Target, an LTD domain-containing protein: MRIIAALINPEGHDYGLESVTLLNTTPDSLDLDDWAIVDKNKKRAYLSGSIGAGETLRITLSGKDVQLSNKGGIITLLDRKGLKVDGVSYTKKEASRSGWTMVF

Starting nanobody (VHH): QVKLQQSGGGLVQPGGSLRLSCAASESIDGYVLMGWYRQAPGNQRELVATIVSKGRRLYADSVKGRFTISRDNAKNTVYLQMNNLEPGDTAVYYCNLLEFRGERPSPAYWGQGTQVTVSS

The two are predicted to dock like this:
């Protein structure tokens, strides 16, 4: 599992429309129950559902827990045991364009 | 719009090597993700390797240490070097290209497929 993209500065309102796109790098379908996306402030958004082998999945963030800062930050992916699976960073410049999906 | 043309592949003995090529009809500098997938008969298509725009390379666990993805931006081409091939690597290999347009990912662009057969 890898973080490949994020929509950090959606058009209009920033929170509630942000998203993170995952890629399943394994040959197996993965159950995302209790997996989490973590922001730079260590807030967690818990995931659910599944992602098939080699598939991408767009995770829309509610904005109630995780908020992706437009001033730069990090995004971390934790498995169900709370272990870090992937982490990416972005700058304020990279996050500045409204409606632009950033890629890692 | 972009077209992906694959070349390479073929029949090889276990322990052998092959190099697959995937040439794009336009520049790959602006594309986000180029990858290789494979599909054996009766199986679902699986990821083999990807390279993302920031240069990060991602591999399936089954090919780590044996396969290497690379790109040549001047030739608009992505390569998969496959070493120490095993019978389980037998599949049709597809390259793909992903981009994001605004807030949503675009549909993936796929190459035509290249057969790789590893047989003693």
């Amino acid at each position: 599992m890898r973080i490949i993209a994020a929509l950090i500065n959606p058009e209009g309102h920033d929170y509630g429309l942000e998203s993170v796109t995952l890629l399943n790098t394994t040959p197996d379908s993965l159950d995302l129950d209790d997996w989490a996306i973590v922001d730079k402030n260590k807030k967690r958004a818990y995931l659910s559902g599944s992602i098939g082998a080699g598939e991408t999945l767009r995770i829309t963030l509610s904005g109630k827990d995780v908020q992706l800062s437009n001033k730069g930050g990090i995004i971390t992916l934790l498995d169900r045991k709370g272990l870090k699976v992937d982490g990416v960073s972005y700058t304020k410049k990279e996050a500045s364009r409204s409606g632009w999906t950033m890629v890692f | 719009q972009v077209k992906l043309q694959q070349s390479g592949g073929g029949l090889v003995q276990p322990g052998g090597s092959l190099r697959l090529s995937c040439a794009a009809s336009e520049s790959i500098d602006g594309y986000v993700l180029m990858g290789w997938y494979r599909q054996a008969p009766g199986n679902q298509r699986e990821l083999v390797a990807t390279i993302v725009s920031k240069g990060r390379r991602l591999y399936a666990d089954s090919v780590k240490g044996r396969f290497t993805i690379s790109r040549d931006n001047a030739k608009n081409t992505v390569y998969l070097q496959m070493n120490n091939l095993e019978p389980g690597d037998t599949a049709v290999y597809y390259c793909n290209l992903l981009e994001f347009r605004g807030e949503r990912p675009s549909p993936a662009y796929w190459g035509q497929g290249t057969q790789v057969t590893v047989s003693s």

The site was a largely hydrophobic strand surface on the target, including I4, A5, T21 and L23, bordered by its C-terminal residues G99 to F104 and by charged R2, R58, D86 and E94. The nanobody, numbered sequentially here, laid CDR3's F100 across target I4, A5, T21, T101 and V103. In CDR2, K54 and R56 formed salt bridges with target E94 and D86. All structures were modeled, so every effect on binding described here is a prediction.

The first variant, S53D/L58K/F100D/G102D, came out far behind the starting design in the prediction. It had no reliable pose, so its contacts could not be read. Binder L58 had rested against target R2, where lysine would meet a like charge, and aspartate at 100 would put a charge on a nonpolar patch. Either could have hurt, but neither swap was tested alone.

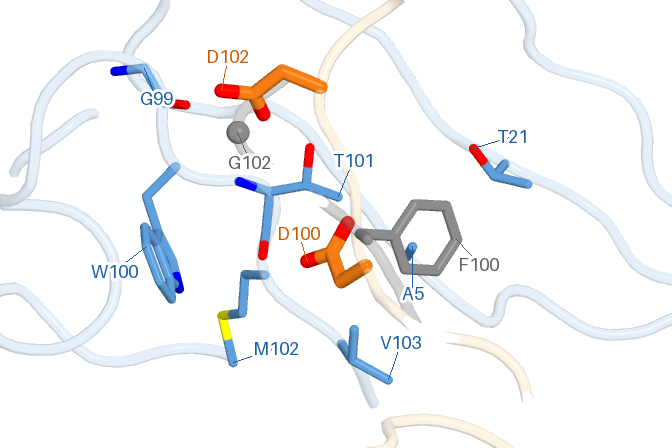
F100D and G102D, laid onto the earlier pose near target A5, T21, T101 and V103, with old side chains gray, new ones orange and target residues blue. Each close-up shows one of several predicted models, with close polar atoms joined by dashes; the discussion ignores those that don't recur across predictions.

V52T/L58I/E103I/R104L ranked far higher and became the baseline. Binder E103 had sat near target E11, and binder R104 near target R58, so the swaps removed like-charge pairings at both spots. I103 now lay against target E11 and G99, while L104 had no steady partner. T52 added target V103 to its contact with F104, and I58 reached beyond target R2 to L23 and T25. Less repulsion and broader packing plausibly outweighed the lost backbone hydrogen bonds in CDR3, though no swap could be credited individually.

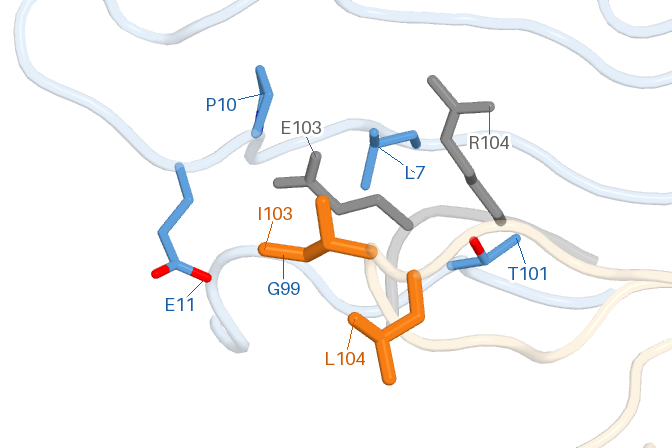
E103I and R104L beside target L7, P10, E11, G99 and T101.

Y31P was computed to be favorable and was carried forward. The CDR1 tyrosine had made no lasting contact, whereas proline settled against target W100 and V103. Binder V32 let go of target V103, and binder I103 of target E11 and G99. The compact residue probably fitted this nonpolar edge better.

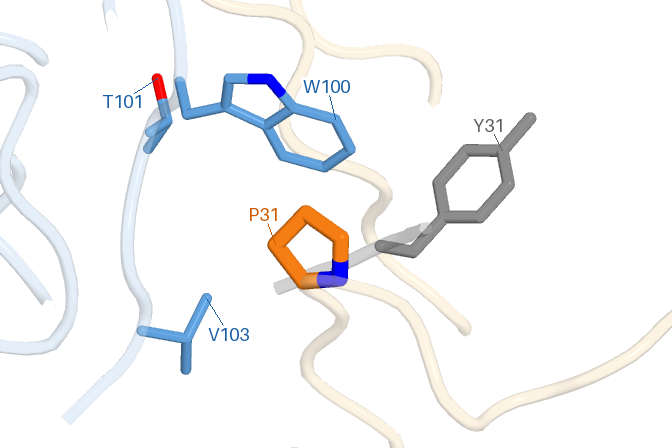
Y31P with target W100, T101 and V103.

With T52M/L104D, the design fell far behind in the prediction. Methionine traded target V103 for I4, and binder R56 came away from target F104, suggesting that the longer side chain disturbed CDR2. In the baseline, L104 had by now formed a backbone hydrogen bond to target R58. Aspartate lost it and made no salt bridge in its place.

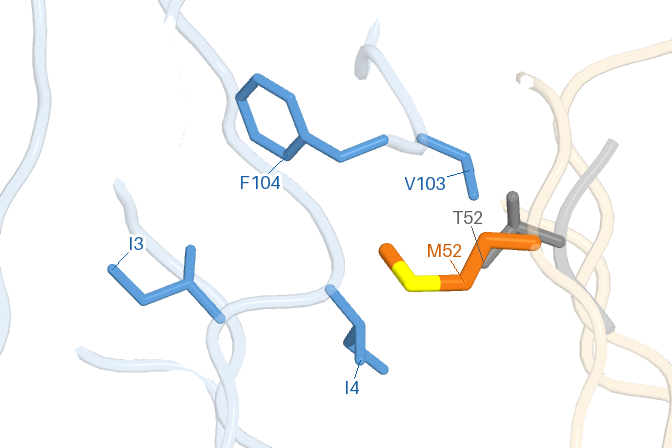
T52M among target I3, I4, V103 and F104.

T52I/L98N/F100T/I103Q ranked far lower, and no dependable pose emerged. Binder L98 had covered target T56, F100 the patch around A5, and I103 target L7. Making them all polar likely stripped CDR3 of much of its hydrophobic grip, though the effect of T52I could not be separated out.

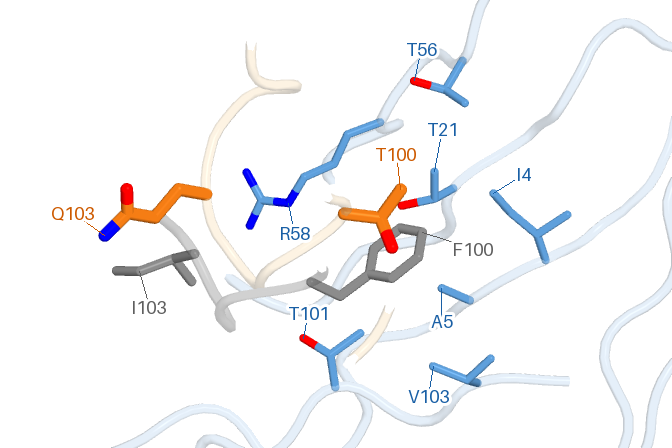
F100T and I103Q near target A5, T21, R58, T101 and V103.

T52V/K54E/R56N/I103W was computed to be strongly unfavorable. V52 kept threonine's contacts, but E54 lost the salt bridge to target E94 and all steady packing. N56 hydrogen-bonded to the backbone of target F104, giving up arginine's bridge to D86 and its bond to the I3 backbone. W103 only grazed the target. The loss of CDR2's charge pairing was one plausible cause.

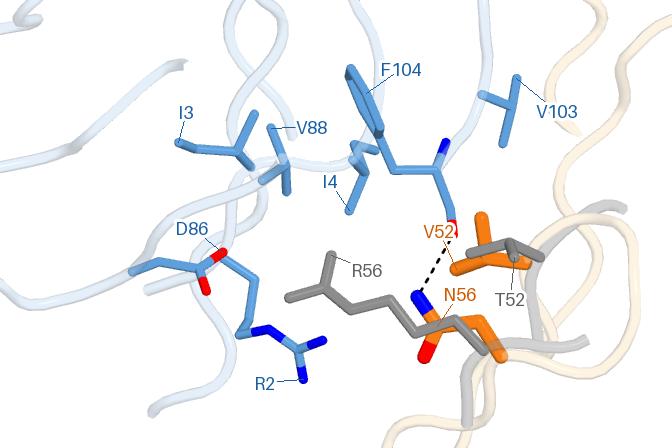
R56N and T52V with target R2, I3, D86, V103 and F104.

P31T left the ranking essentially unchanged, and proline stayed. Threonine kept target W100 but lost V103. This suggested that a compact residue touching W100 was enough, and that the proline ring itself was dispensable.

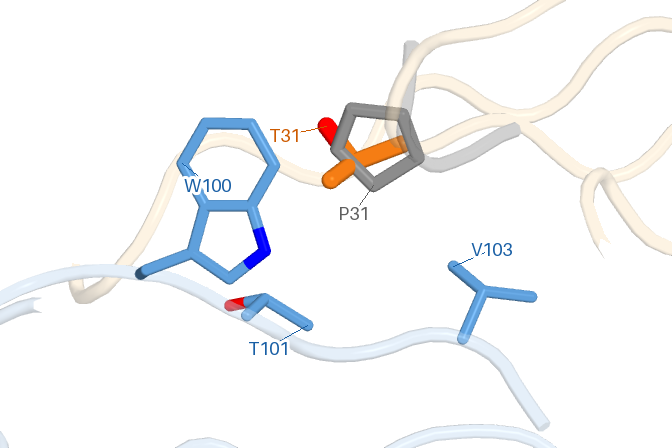
P31T beside target W100, T101 and V103.

G102L/L104F came out level in the prediction and was not kept. L102 lay against target G99 and W100, replacing glycine's backbone hydrogen bonds to R58 and T101. F104 of the binder reached target L7, Y15 and R58, with its backbone bond moving from R58 to Y15. The added packing may simply have offset the lost bonds.

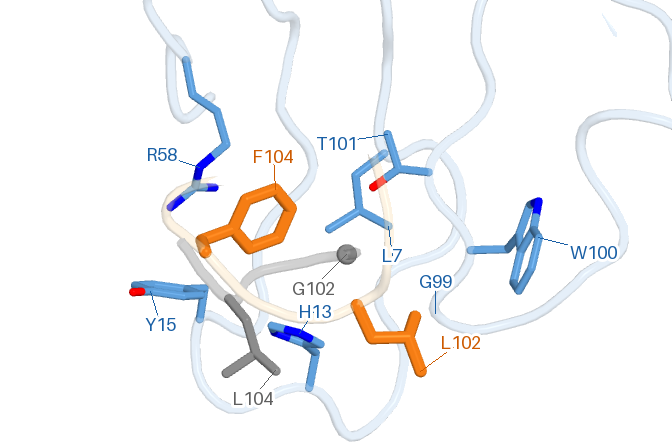
G102L and L104F with target L7, Y15, R58, G99 and W100.

F100H, on its own, ranked far below the baseline. Histidine still touched target A5, T101 and V103 but lost T21, and binder L98 lifted off target T56. The smaller, more polar ring was probably a poor match for this patch, where burying its nitrogens would be costly.

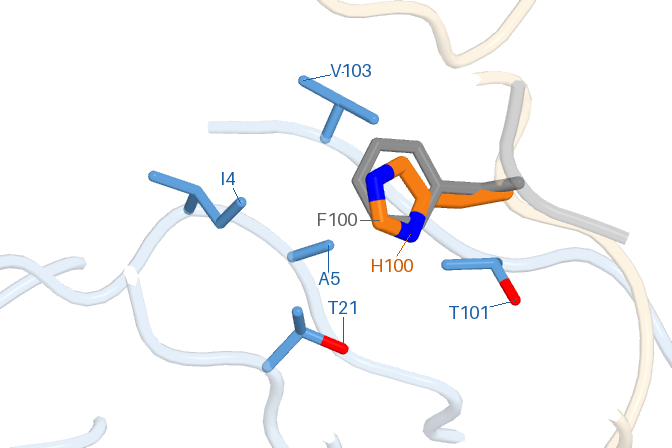
F100H among target I4, A5, T21, T101 and V103.

L33F/K54R/F100Y/R101K was computed to be about neutral, so the baseline held. F33 pressed on target I4 and V103, R54 kept the E94 bridge and added a bond to the target S89 backbone, and K101 only brushed target W100. With Y100, the target T21 and T56 contacts disappeared just as with histidine, so those losses alone did not explain the histidine result. Tyrosine's larger ring may have served adequately, or gains elsewhere, including new CDR3 backbone bonds to target T101, may have masked a cost.

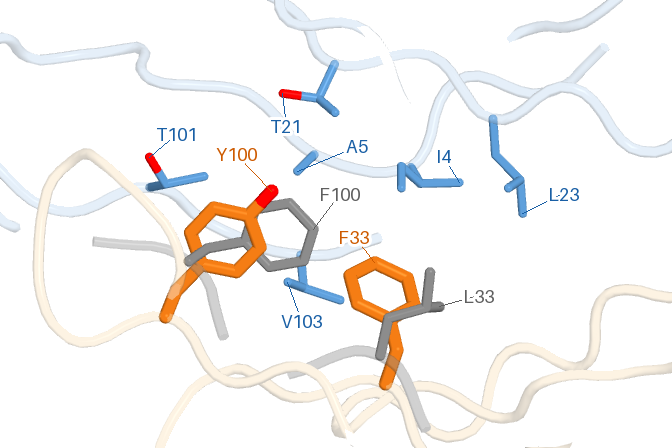
F100Y and L33F with target I4, A5, T21, L23 and V103.

V32Y/K54V came out ahead in the prediction and became the baseline. Y32 only skimmed target V103, as valine had. V54 gave up the E94 salt bridge and target V103 but stayed on target F104, while binder T52 gained target I4. The bridge was therefore expendable, perhaps because exposed ion pairs contribute little in water. The contacts did not clearly account for the gain.

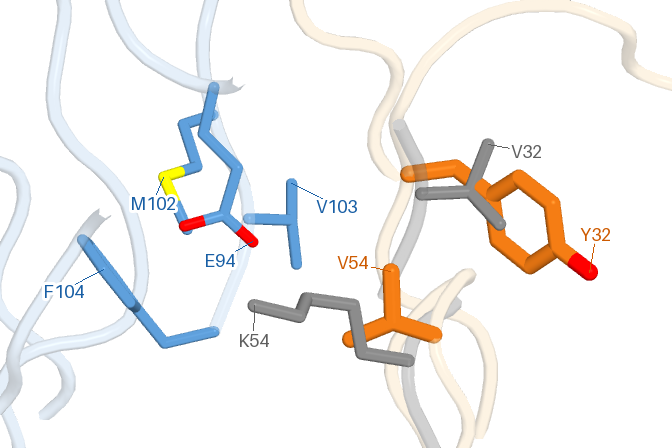
K54V and V32Y near target E94, M102, V103 and F104.

S53K/I103M ranked lower. K53 lost serine's faint contact with target V103. M103 kept target L7 and extended to H13 and L17, but binder P31 slipped off target T101 and V103, and binder I58 exchanged target L23 for R2. The extra reach in CDR3 may have come at the expense of fit elsewhere.

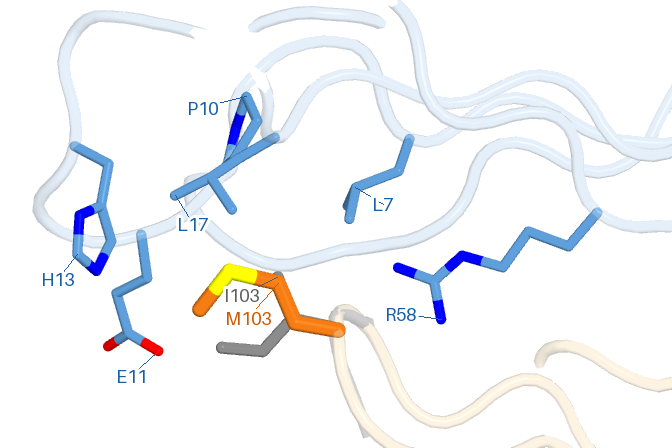
I103M with target L7, H13, L17 and R58.

The prediction put L33Y/S53Y/R56N/I103L well behind the baseline. Y33 hydrogen-bonded to the target I4 backbone, both new tyrosines touched target V103, and L103 added target P10 and E11. However, N56 again forfeited target D86 and I3, while binder T52 left target I4 and binder V54 left target F104. The recurrence of R56N in a large loss pointed toward the arginine, without isolating it.

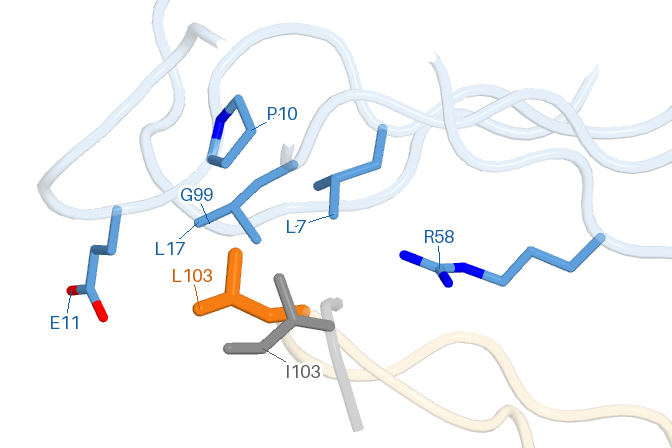
I103L beside target L7, P10, E11 and R58.

Y32K/T52E/R56I/G102A was computed to be highly unfavorable, and the model could not place it with confidence. Glutamate brought a charge to where binder T52 had met target I4 and V103, and isoleucine could not reproduce R56's polar bonds. Both were plausible liabilities, though the other swaps may have contributed.

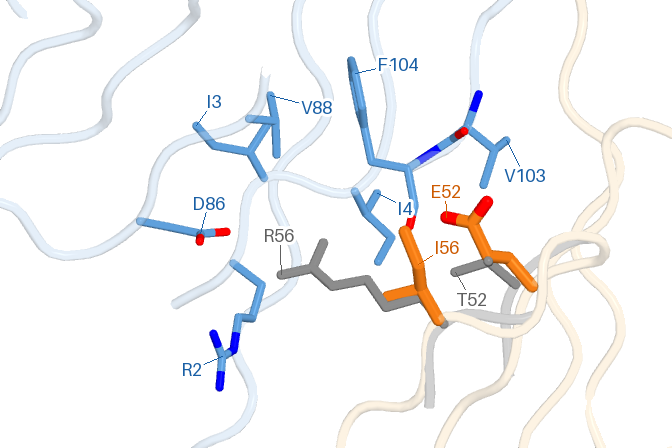
R56I and T52E, laid onto the earlier pose near target I3, I4, D86, V103 and F104.

G30L ranked about even with the baseline and was not adopted. Leucine turned a glancing contact with target W100 into real packing, but extra surface at this edge apparently added little.

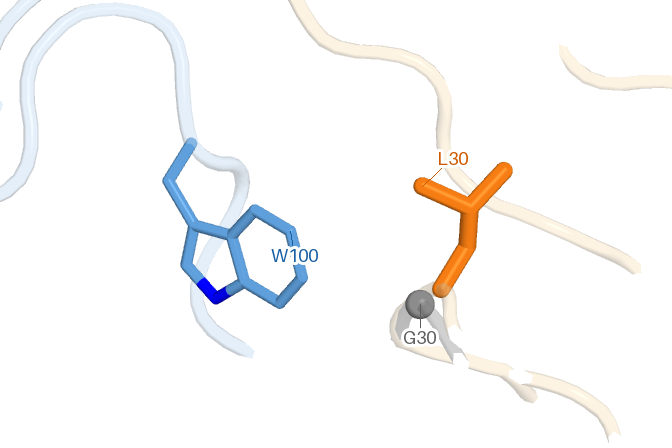
G30L next to target W100.

Y32R/L33I/L98R/F100A came out far behind in the prediction. R32 and I33 behaved much like their predecessors, and R98 kept target T56 while gaining a salt bridge to E55. A100, however, lost target T21 and V103 and hardly reached A5 and T101. Removing the ring was the likeliest cause, consistent with the sensitivity that F100H had shown.

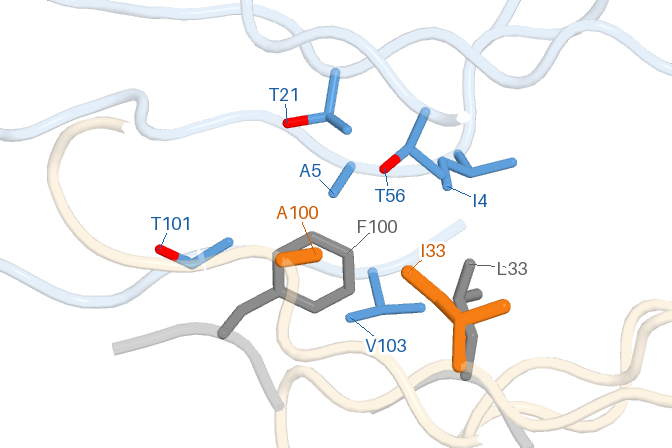
F100A and L33I with target I4, A5, T21, T101 and V103.

The best design overall carried Y31P/V32Y/V52T/K54V/L58I/E103I/R104L. It ranked far above the start and had a confidently predicted interface.

Final nanobody: QVKLQQSGGGLVQPGGSLRLSCAASESIDGPYLMGWYRQAPGNQRELVATITSVGRRIYADSVKGRFTISRDNAKNTVYLQMNNLEPGDTAVYYCNLLEFRGILPSPAYWGQGTQVTVSS

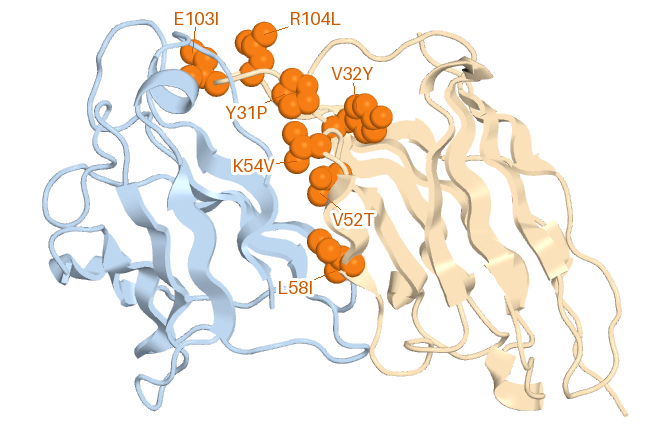
The final complex, with the target pale blue, the binder pale orange and side chains that differ from the start shown as orange spheres.

For this target, the predictions favored a large aromatic residue at binder position 100, over target A5, T21, T101 and V103. Phenylalanine had the firmest support, with tyrosine tolerated alongside other swaps. They also favored keeping R56 against target D86 and the I3 backbone, although that evidence came only from combined swaps. Around these anchors, the preferred residues were compact and uncharged: proline or threonine at 31 by target W100, threonine at 52 by I4 and V103, valine at 54 on F104, and isoleucine at 58 on L23. In CDR3, the best design had L98 on target T56, I103 on target L7, and backbone bonds from positions 102 to 104 to target R58. The predictions argued against small or strongly polar residues at 100, long or charged ones at 52, and like charges facing target E11 and R58. Additional packing or a new salt bridge did not by itself ensure a better predicted binder.